# Editing a nanobody against a DUF1643 protein

The starting design was a 113-residue nanobody, modelled against a DUF1643 domain-containing protein from Flavobacteriaceae. All structures and binding effects described here came from computer prediction, not laboratory testing. Residues are numbered sequentially along each chain, without an antibody numbering scheme.

Target sequence: MSNEWIYKTNKDNTARYTLGKQGKRNLICIGINPHYAEPNNLDHTLKRVRNISKNNGYDGWLMLNLYPQRGRYAVNVIPSLQKQIISDNIYFIKEALTLNSYKDVWAAWGGDITEHKYFKYCLEEIYKVLNDDYNWMNYGDLAYKDTHPRHPSRTPDSLTFKKFDIAYYLKEIL

Starting nanobody: QVQLQESGGGLVQAGGSLRLSCAASGNISSFNHLGWYRQAPGKEREFVAAIFKDGLTFYADSVKGRFTISRDNAKNTVYLQMNSLKPEDTAVYYCASSNQAYWGQGTQVTVSS

Here is the predicted structure of the unmutated complex.
Amino acid sequence: MSNEWIYKTNKDNTARYTLGKQGKRNLICIGINPHYAEPNNLDHTLKRVRNISKNNGYDGWLMLNLYPQRGRYAVNVIPSLQKQIISDNIYFIKEALTLNSYKDVWAAWGGDITEHKYFKYCLEEIYKVLNDDYNWMNYGDLAYKDTHPRHPSRTPDSLTFKKFDIAYYLKEIL
Amino acid sequence: QVQLQESGGGLVQAGGSLRLSCAASGNISSFNHLGWYRQAPGKEREFVAAIFKDGLTFYADSVKGRFTISRDNAKNTVYLQMNSLKPEDTAVYYCASSNQAYWGQGTQVTVSS
């Protein structure tokens, strides 16, 4: 039962809410938005998330995103649909949190969080769910003049996790 | 620092009802969600139901339509109303906090046929 895939998408597979492997010691990773990865077909980012998790003593991992729309489906979203898209993401994040034990959260969205104001809103909504009950971390040093947590696709495997002050980040950086 | 205490378990006939309570020593509104989990002899602990601050609830498929989770912030308590009980619902029921760092000691529910 541990080692099963965690995977939720919408009906037409234009959004992915969760992708991961169930384990006893699990790591949440939060990126910006998903690409093509799915069970048994991980992309570069997800292979790195899996490998970094394993190298740091986690036998399970869960990839979440600030925004759930895959690739090009994240571009030019009609504003009237935006609120529902974000609400759906939060719903499936909440569901995932009830099914497995999670404690550690790896902030991994990169500097692209500044590309759209709705990314800040997405992070605020996720923080309302997780808050400081979880141990927030980033992998290695902050990027973009010590400002943003690095995205997994742009890090070597040899870094260490460091405390990430999510409350300060939301209040003072974004 | 947070203590959770379950109550309301017991022996009940199949088809019967029980209401479990989970009293918290801290303010339950500070938790993002509270959940009920159960463990039958020889089995792994499994999810039953959870309720979030905003009132959103989740249920295991095996209990949907029969169990209802609710919360009373003024009484600092979460409830699990269990109706149409089956022998397969026999287990120790645990209340747990958001990140599952705090657990109650459990309350036994036994459903006789």

The nanobody's CDR2 and neighbouring framework lay along the target helix bearing Tyr91, Lys94 and Thr98. CDR1 reached target Val129 to Asn131, while CDR3 met the target loops around Asn100 and Asp133. Each round edited the best design so far, called the reference, and was compared with it.

## Round 1

Phe52His and Leu56Asn changed CDR2, where Phe52 had rested against target Lys94 and Thr98, and Leu56 against target Tyr91. The pair appeared strongly detrimental to predicted binding and was discarded.

Asn56 hydrogen-bonded to target Lys94, but His52 lost target Thr98, and binder Ser98 lost its bonds to target Asp133 and Tyr134. The added polarity may have been a poor exchange for hydrophobic contact.

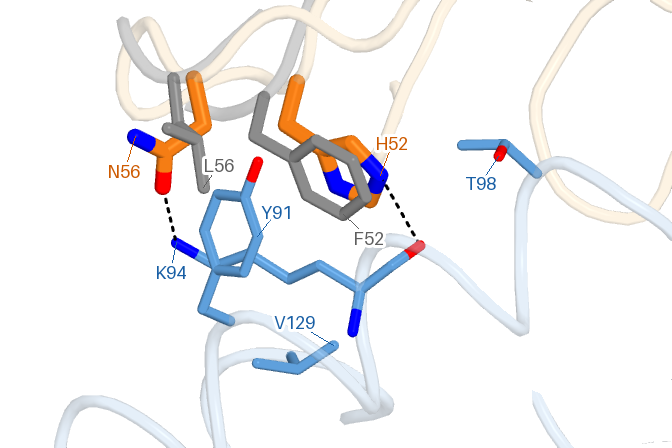
Phe52His and Leu56Asn near target Tyr91, Lys94 and Thr98, with old side chains gray, new ones orange and target residues blue. These views use one predicted model apiece and draw its polar contacts as dashes; only those that persist from model to model count as bonds in the text.

## Round 2

Phe52Tyr and Phe58Tyr added hydroxyls to rings lying on the target helix. Gln100Pro replaced a CDR3 residue bonded to the backbone of target Asn100. The variant was predicted to be sharply affinity-lowering and was dropped.

Both tyrosines bonded to the helix backbone, but Pro100 made no stable contact and binder Ser98 lost its hydrogen bonds. Proline, which cannot donate a hydrogen bond, may have disturbed CDR3.

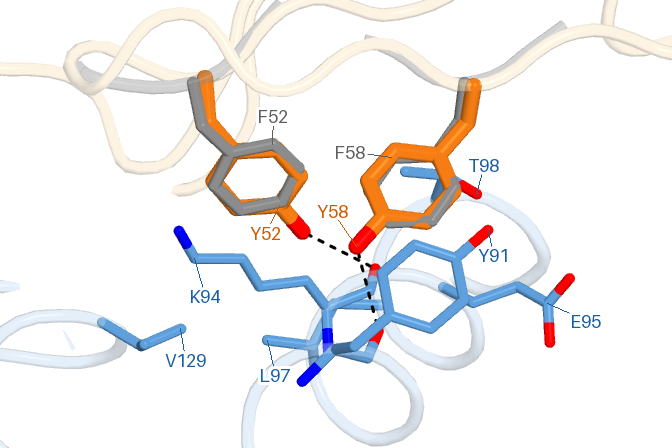
Phe58Tyr and Phe52Tyr beside target Tyr91, Lys94 and Thr98.

## Round 3

Asp54Met, Leu56Gly and Ser98Pro replaced, respectively, a salt bridge to target Lys94, contact with target Tyr91, and hydrogen bonds to target Asp133 and Tyr134. The model treated this as a major downgrade to binding, so the reference stood.

Met54 and Gly56 only grazed the target, Pro98 had no lasting partner, and binder residues 99 and 100 lost hydrogen bonds. The cost was probably spread over both loops.

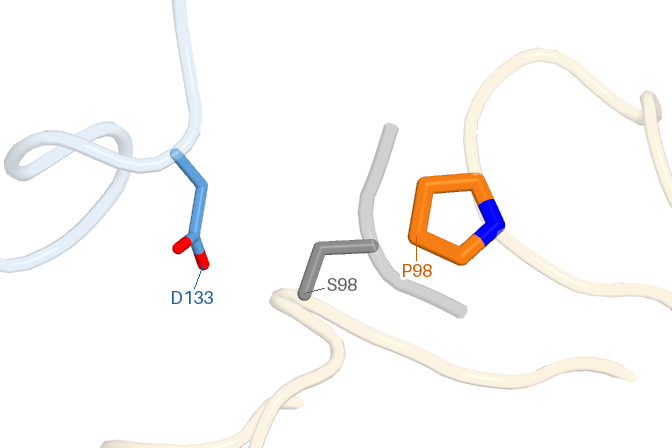
Ser98Pro beside target Asp133.

## Round 4

Leu56Ser, Asn99Thr and Gln100Arg came together. Leu56 had touched target Tyr91, while Asn99 and Gln100 had bonded to the backbones of target Asp133 and Asn100, respectively. Predicted affinity was higher than the reference's, and all three edits were carried forward.

Ser56 hydrogen-bonded to target Lys94, and Thr99 nestled against target Lys103, Asp133 and Tyr134. Arg100 bonded to the backbone of target Leu97, Thr98 and Asn100. Arginine suits the exposed carbonyls at a helix end, a plausible contribution, although no edit was tested alone.

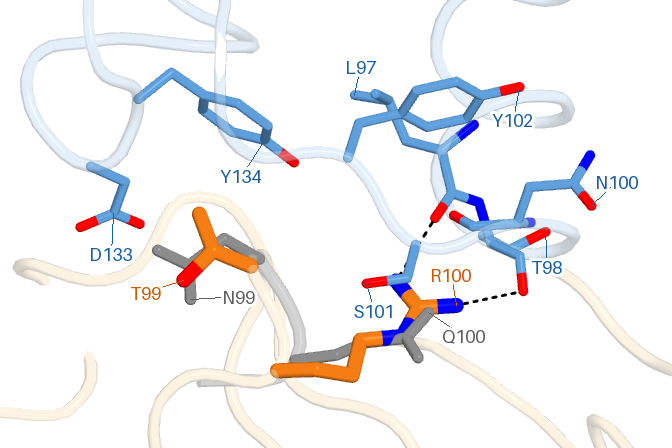
Gln100Arg and Asn99Thr near target Leu97, Thr98, Asn100, Asp133 and Tyr134.

## Round 5

Asn32Ile replaced a CDR1 residue bonded to target Val129 and Asp133, and Phe52Trp enlarged the ring over target Lys94 and Thr98. The combination appeared detrimental to modelled binding and was not kept.

Trp52 reached target Leu97 and Val129 and bonded to target Thr98, but Ile32 only skimmed the surface. Binder His33, Ala50 and Ser98 lost contacts, suggesting that the added bulk displaced neighbours.

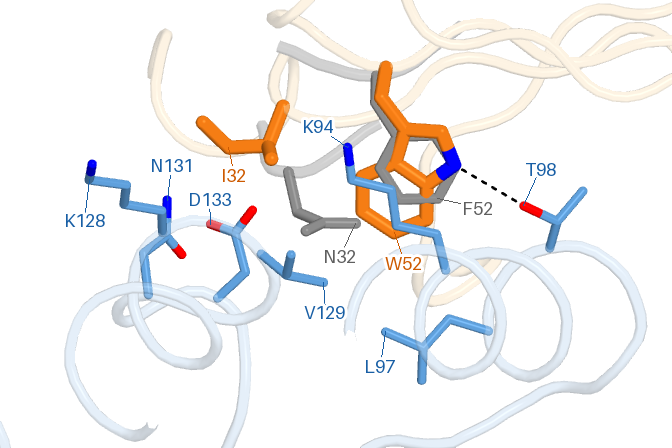
Phe52Trp and Asn32Ile near target Lys94, Thr98, Val129 and Asp133.

## Round 6

Asn32Tyr, Phe58Leu and Arg100Lys altered all three CDRs. Asn32 had bonded to target Val129 and Asp133, Phe58 had covered target Tyr91, Lys94, Glu95 and Thr98, and Arg100 had bonded to the helix end. The variant was computed to be affinity-lowering and was set aside.

Tyr32 touched only target Asn131, and both Leu58 and Lys100 lost target Thr98. Lysine kept the charge but may have spanned the carbonyls less well than arginine.

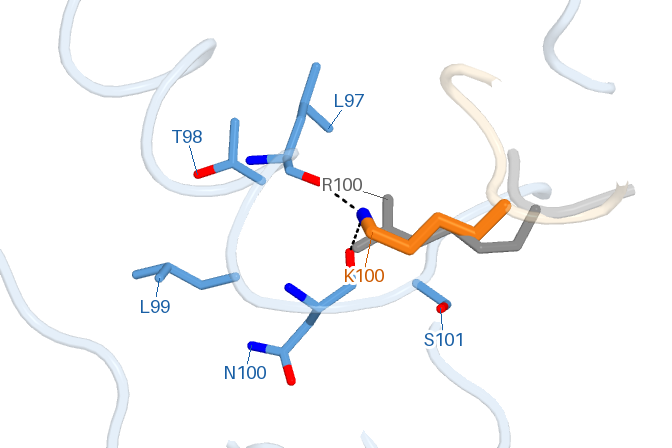
Arg100Lys beside target Leu97, Thr98 and Asn100.

## Round 7

Phe58Leu was now made alone, replacing the ring that lay across the target helix. It was a predicted downgrade to binding, leaving the reference unchanged.

Leu58 retained target Tyr91, Lys94 and Glu95, but both it and binder Ala50 lost target Thr98. Hydrophobicity alone seemed insufficient here; a broad, flat ring probably fitted the helix better.

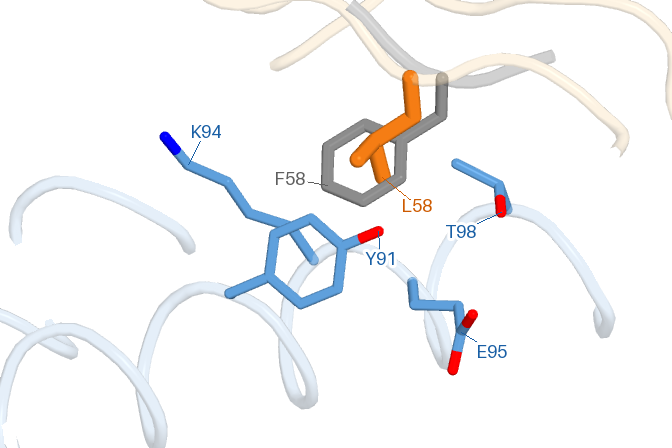
Phe58Leu against target Tyr91, Lys94, Glu95 and Thr98.

## Round 8

Ser30Phe changed a CDR1 residue that brushed target Asn131, and Asp54Thr replaced the salt-bridge partner of target Lys94. Expected affinity fell far below the reference's, and neither edit was kept.

Phe30 found no consistent contact, while Thr54 hydrogen-bonded to target Lys94. A neutral hydroxyl was probably a poor substitute for the charge pair, though Phe30 may have shared the blame.

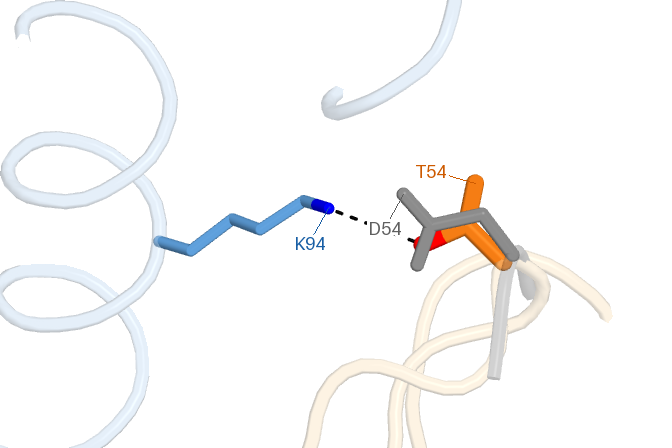
Asp54Thr beside target Lys94.

## Round 9

His33Phe changed a CDR1 residue touching target Leu97, and Ala101Arg changed a CDR3 residue with no regular partner. The pair appeared beneficial to predicted binding and entered the reference.

Phe33 covered both Leu97 and Thr98 of the target, a patch that plausibly suited a nonpolar ring. Arg101 made no stable contact, but an indirect contribution could not be excluded.

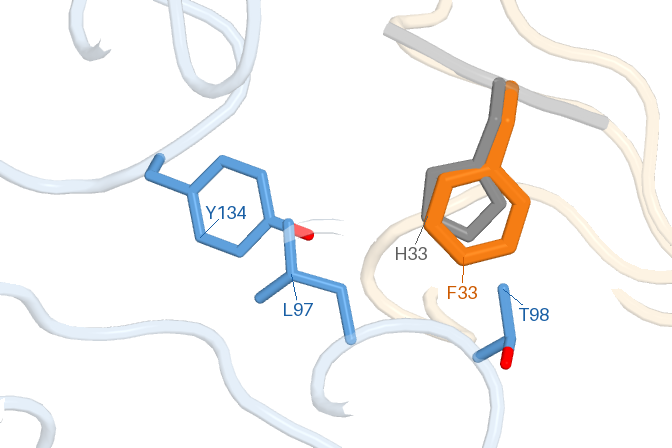
His33Phe near target Leu97, Thr98 and Tyr134.

## Round 10

Phe31Leu, Asp54Tyr and Phe58Asp replaced a glancing contact with target Asp133, the salt bridge to target Lys94, and the ring on the helix. The variant was predicted to be severely affinity-lowering and was discarded.

The model could not place the nanobody reliably, so no new contacts could be read. Removing both salt bridge and ring, while putting an acid near target Glu95, might explain this.

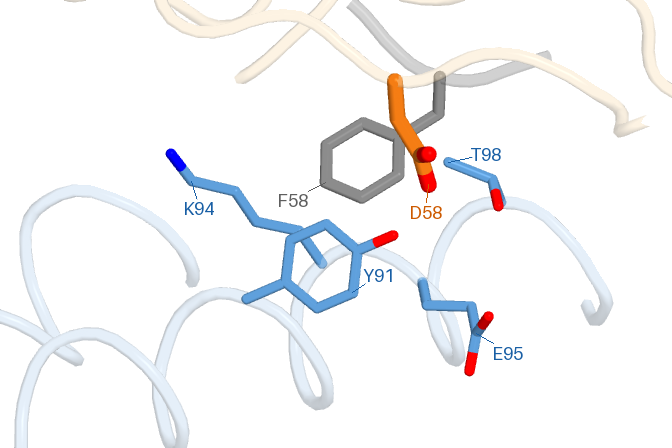
Phe58Asp with target Tyr91, Lys94, Glu95 and Thr98.

## Round 11

Asp54Gln and Phe58Tyr changed the same salt bridge and ring. In the model they amounted to a downgrade to binding, and the reference stayed.

Tyr58 kept the ring's contacts and bonded to the backbone of target Tyr91. Gln54 left target Lys94 for the backbone of target Lys128. The missing charge pair again seemed the likelier cost.

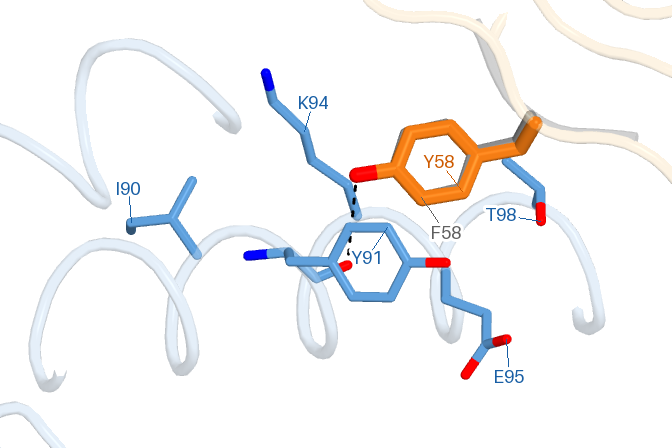
Phe58Tyr against target Tyr91, Lys94 and Glu95.

## Round 12

Phe33Gln replaced the ring on target Leu97 and Thr98, and Ser56Asn replaced a hydroxyl bonded to target Lys94. Computed affinity was much lower than the reference's, so both were dropped.

Asn56 kept the hydrogen bond, but Gln33 scarcely reached its patch, and binder Tyr37 and Ser98 lost hydrogen bonds. Losing the ring may have loosened the surrounding interface.

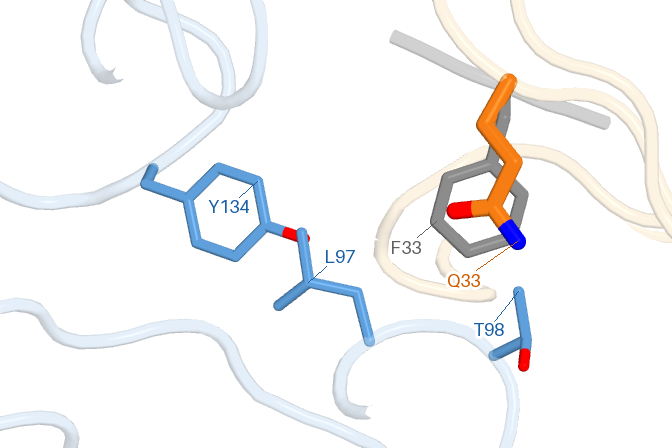
Phe33Gln near target Leu97 and Thr98.

## Round 13

Ala50Gln, Ser56Gln and Thr99Val changed residues touching, respectively, target Thr98, target Lys94, and target Asp133 and Tyr134. The set appeared highly detrimental to modelled binding and was not retained.

Val99 preserved its contacts, while Gln56 touched target Tyr91 and Lys94 without a hydrogen bond. Gln50 bonded to target Thr98, but binder Phe33 and Tyr37 lost their hold there, suggesting crowding.

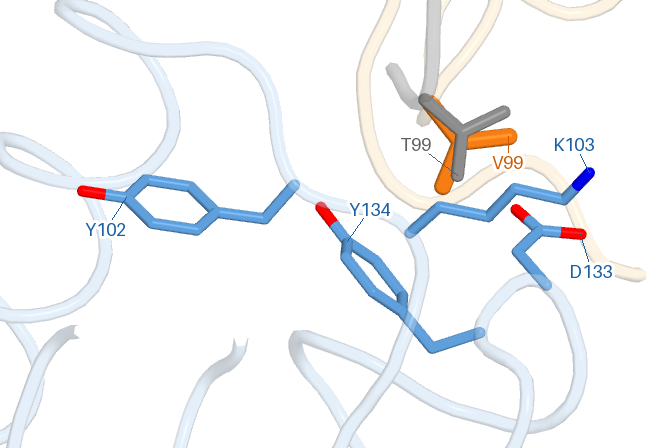
Thr99Val beside target Asp133 and Tyr134.

## Round 14

Asn32Ala alone shortened a side chain that had touched target Val129 and bonded to its backbone. The variant was predicted to be affinity-enhancing and became the reference.

The Ala32 backbone hydrogen-bonded to target Asp133, binder Phe52 reached target Val129, and binder Thr99 regained target Lys103. A smaller residue apparently let its neighbours settle closer, outweighing the lost bond.

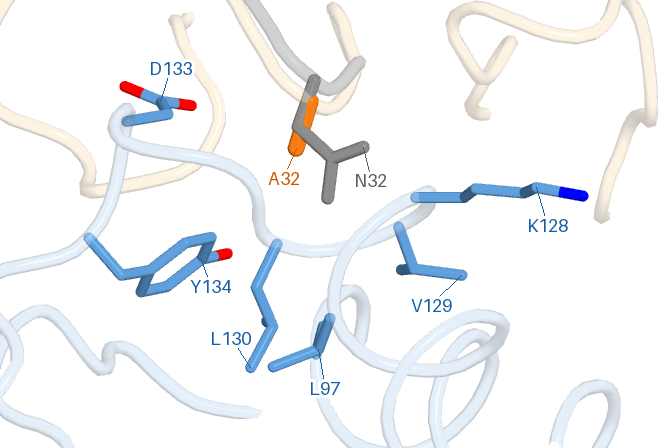
Asn32Ala near target Val129 and Asp133.

## Round 15

Phe31His changed a residue grazing target Asp133, and Thr99Leu enlarged one touching target Lys103, Asp133 and Tyr134. Together they were an expected downgrade to binding and were left out.

Both positions kept their contacts, which therefore explained little. Elsewhere, binder Arg101 approached the like-charged target Lys103, and binder Glu44 lost a bond to the backbone of target Met1; either might have mattered.

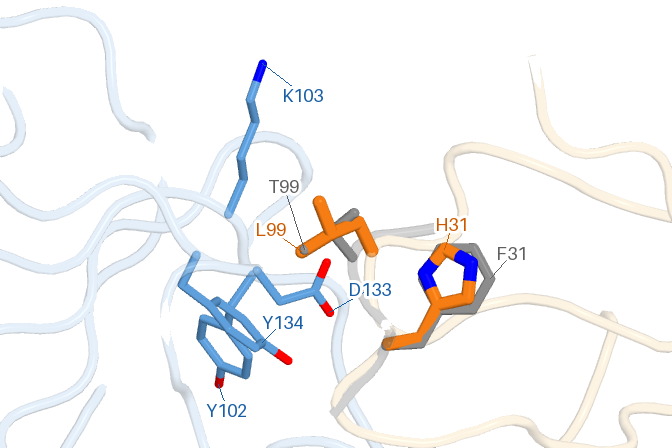
Thr99Leu and Phe31His near target Lys103, Asp133 and Tyr134.

## Round 16

Ala32Ile and Ser98Gly replaced residues that both hydrogen-bonded to target Asp133. Predicted affinity was lower than the reference's, and neither edit was adopted.

Ile32 touched target Val129 and Asn131, while Gly98 only brushed target Tyr134. Neither bonded to target Asp133, and binder Phe52 and Thr99 lost their recent gains, consistent with renewed crowding at position 32.

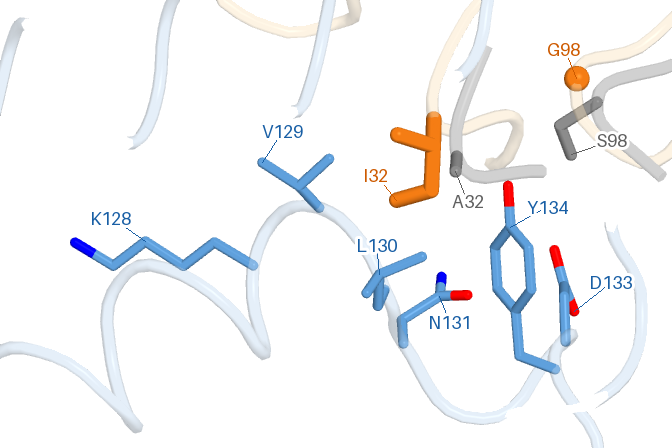
Ala32Ile and Ser98Gly near target Val129, Asn131, Asp133 and Tyr134.

## The final design

The best design came from round 14 and carried Asn32Ala, His33Phe, Leu56Ser, Asn99Thr, Gln100Arg and Ala101Arg. Its interface was modelled with confidence, and its predicted binding far exceeded that of the starting nanobody.

Final sequence: QVQLQESGGGLVQAGGSLRLSCAASGNISSFAFLGWYRQAPGKEREFVAAIFKDGSTFYADSVKGRFTISRDNAKNTVYLQMNSLKPEDTAVYYCASSTRRYWGQGTQVTVSS

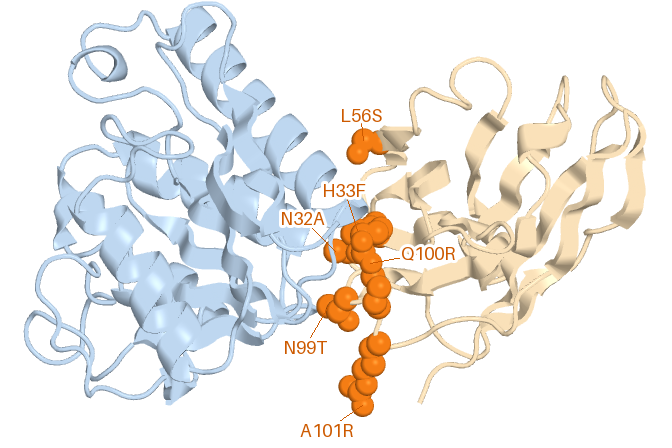
The final complex, with the target pale blue, the binder pale orange and side chains that differ from the start as orange spheres.

## What this target wants from a binder

The predictions favored covering the target helix from Tyr91 to Leu99 with phenylalanines at binder positions 33, 47, 52 and 58, leaving room for a small Ala50 and for Tyr37 to bond to the backbone. Target Lys94 was best matched by the acidic Asp54, supported by Ser56, and the helix-end carbonyls by Arg100. Around target Asp133 and Tyr134, the preferred binder residues were compact: Ala32, hydrogen-bonding Ser98 and Thr99.

The predictions disfavored variants with bulk at binder positions 32 or 50, proline in CDR3, no charge at 54, or no ring at 33 or 58. Only Asn32Ala and Phe58Leu were isolated, so the other preferences remain inferences. Throughout, a new hydrogen bond was a poor guide unless the neighbouring contacts survived.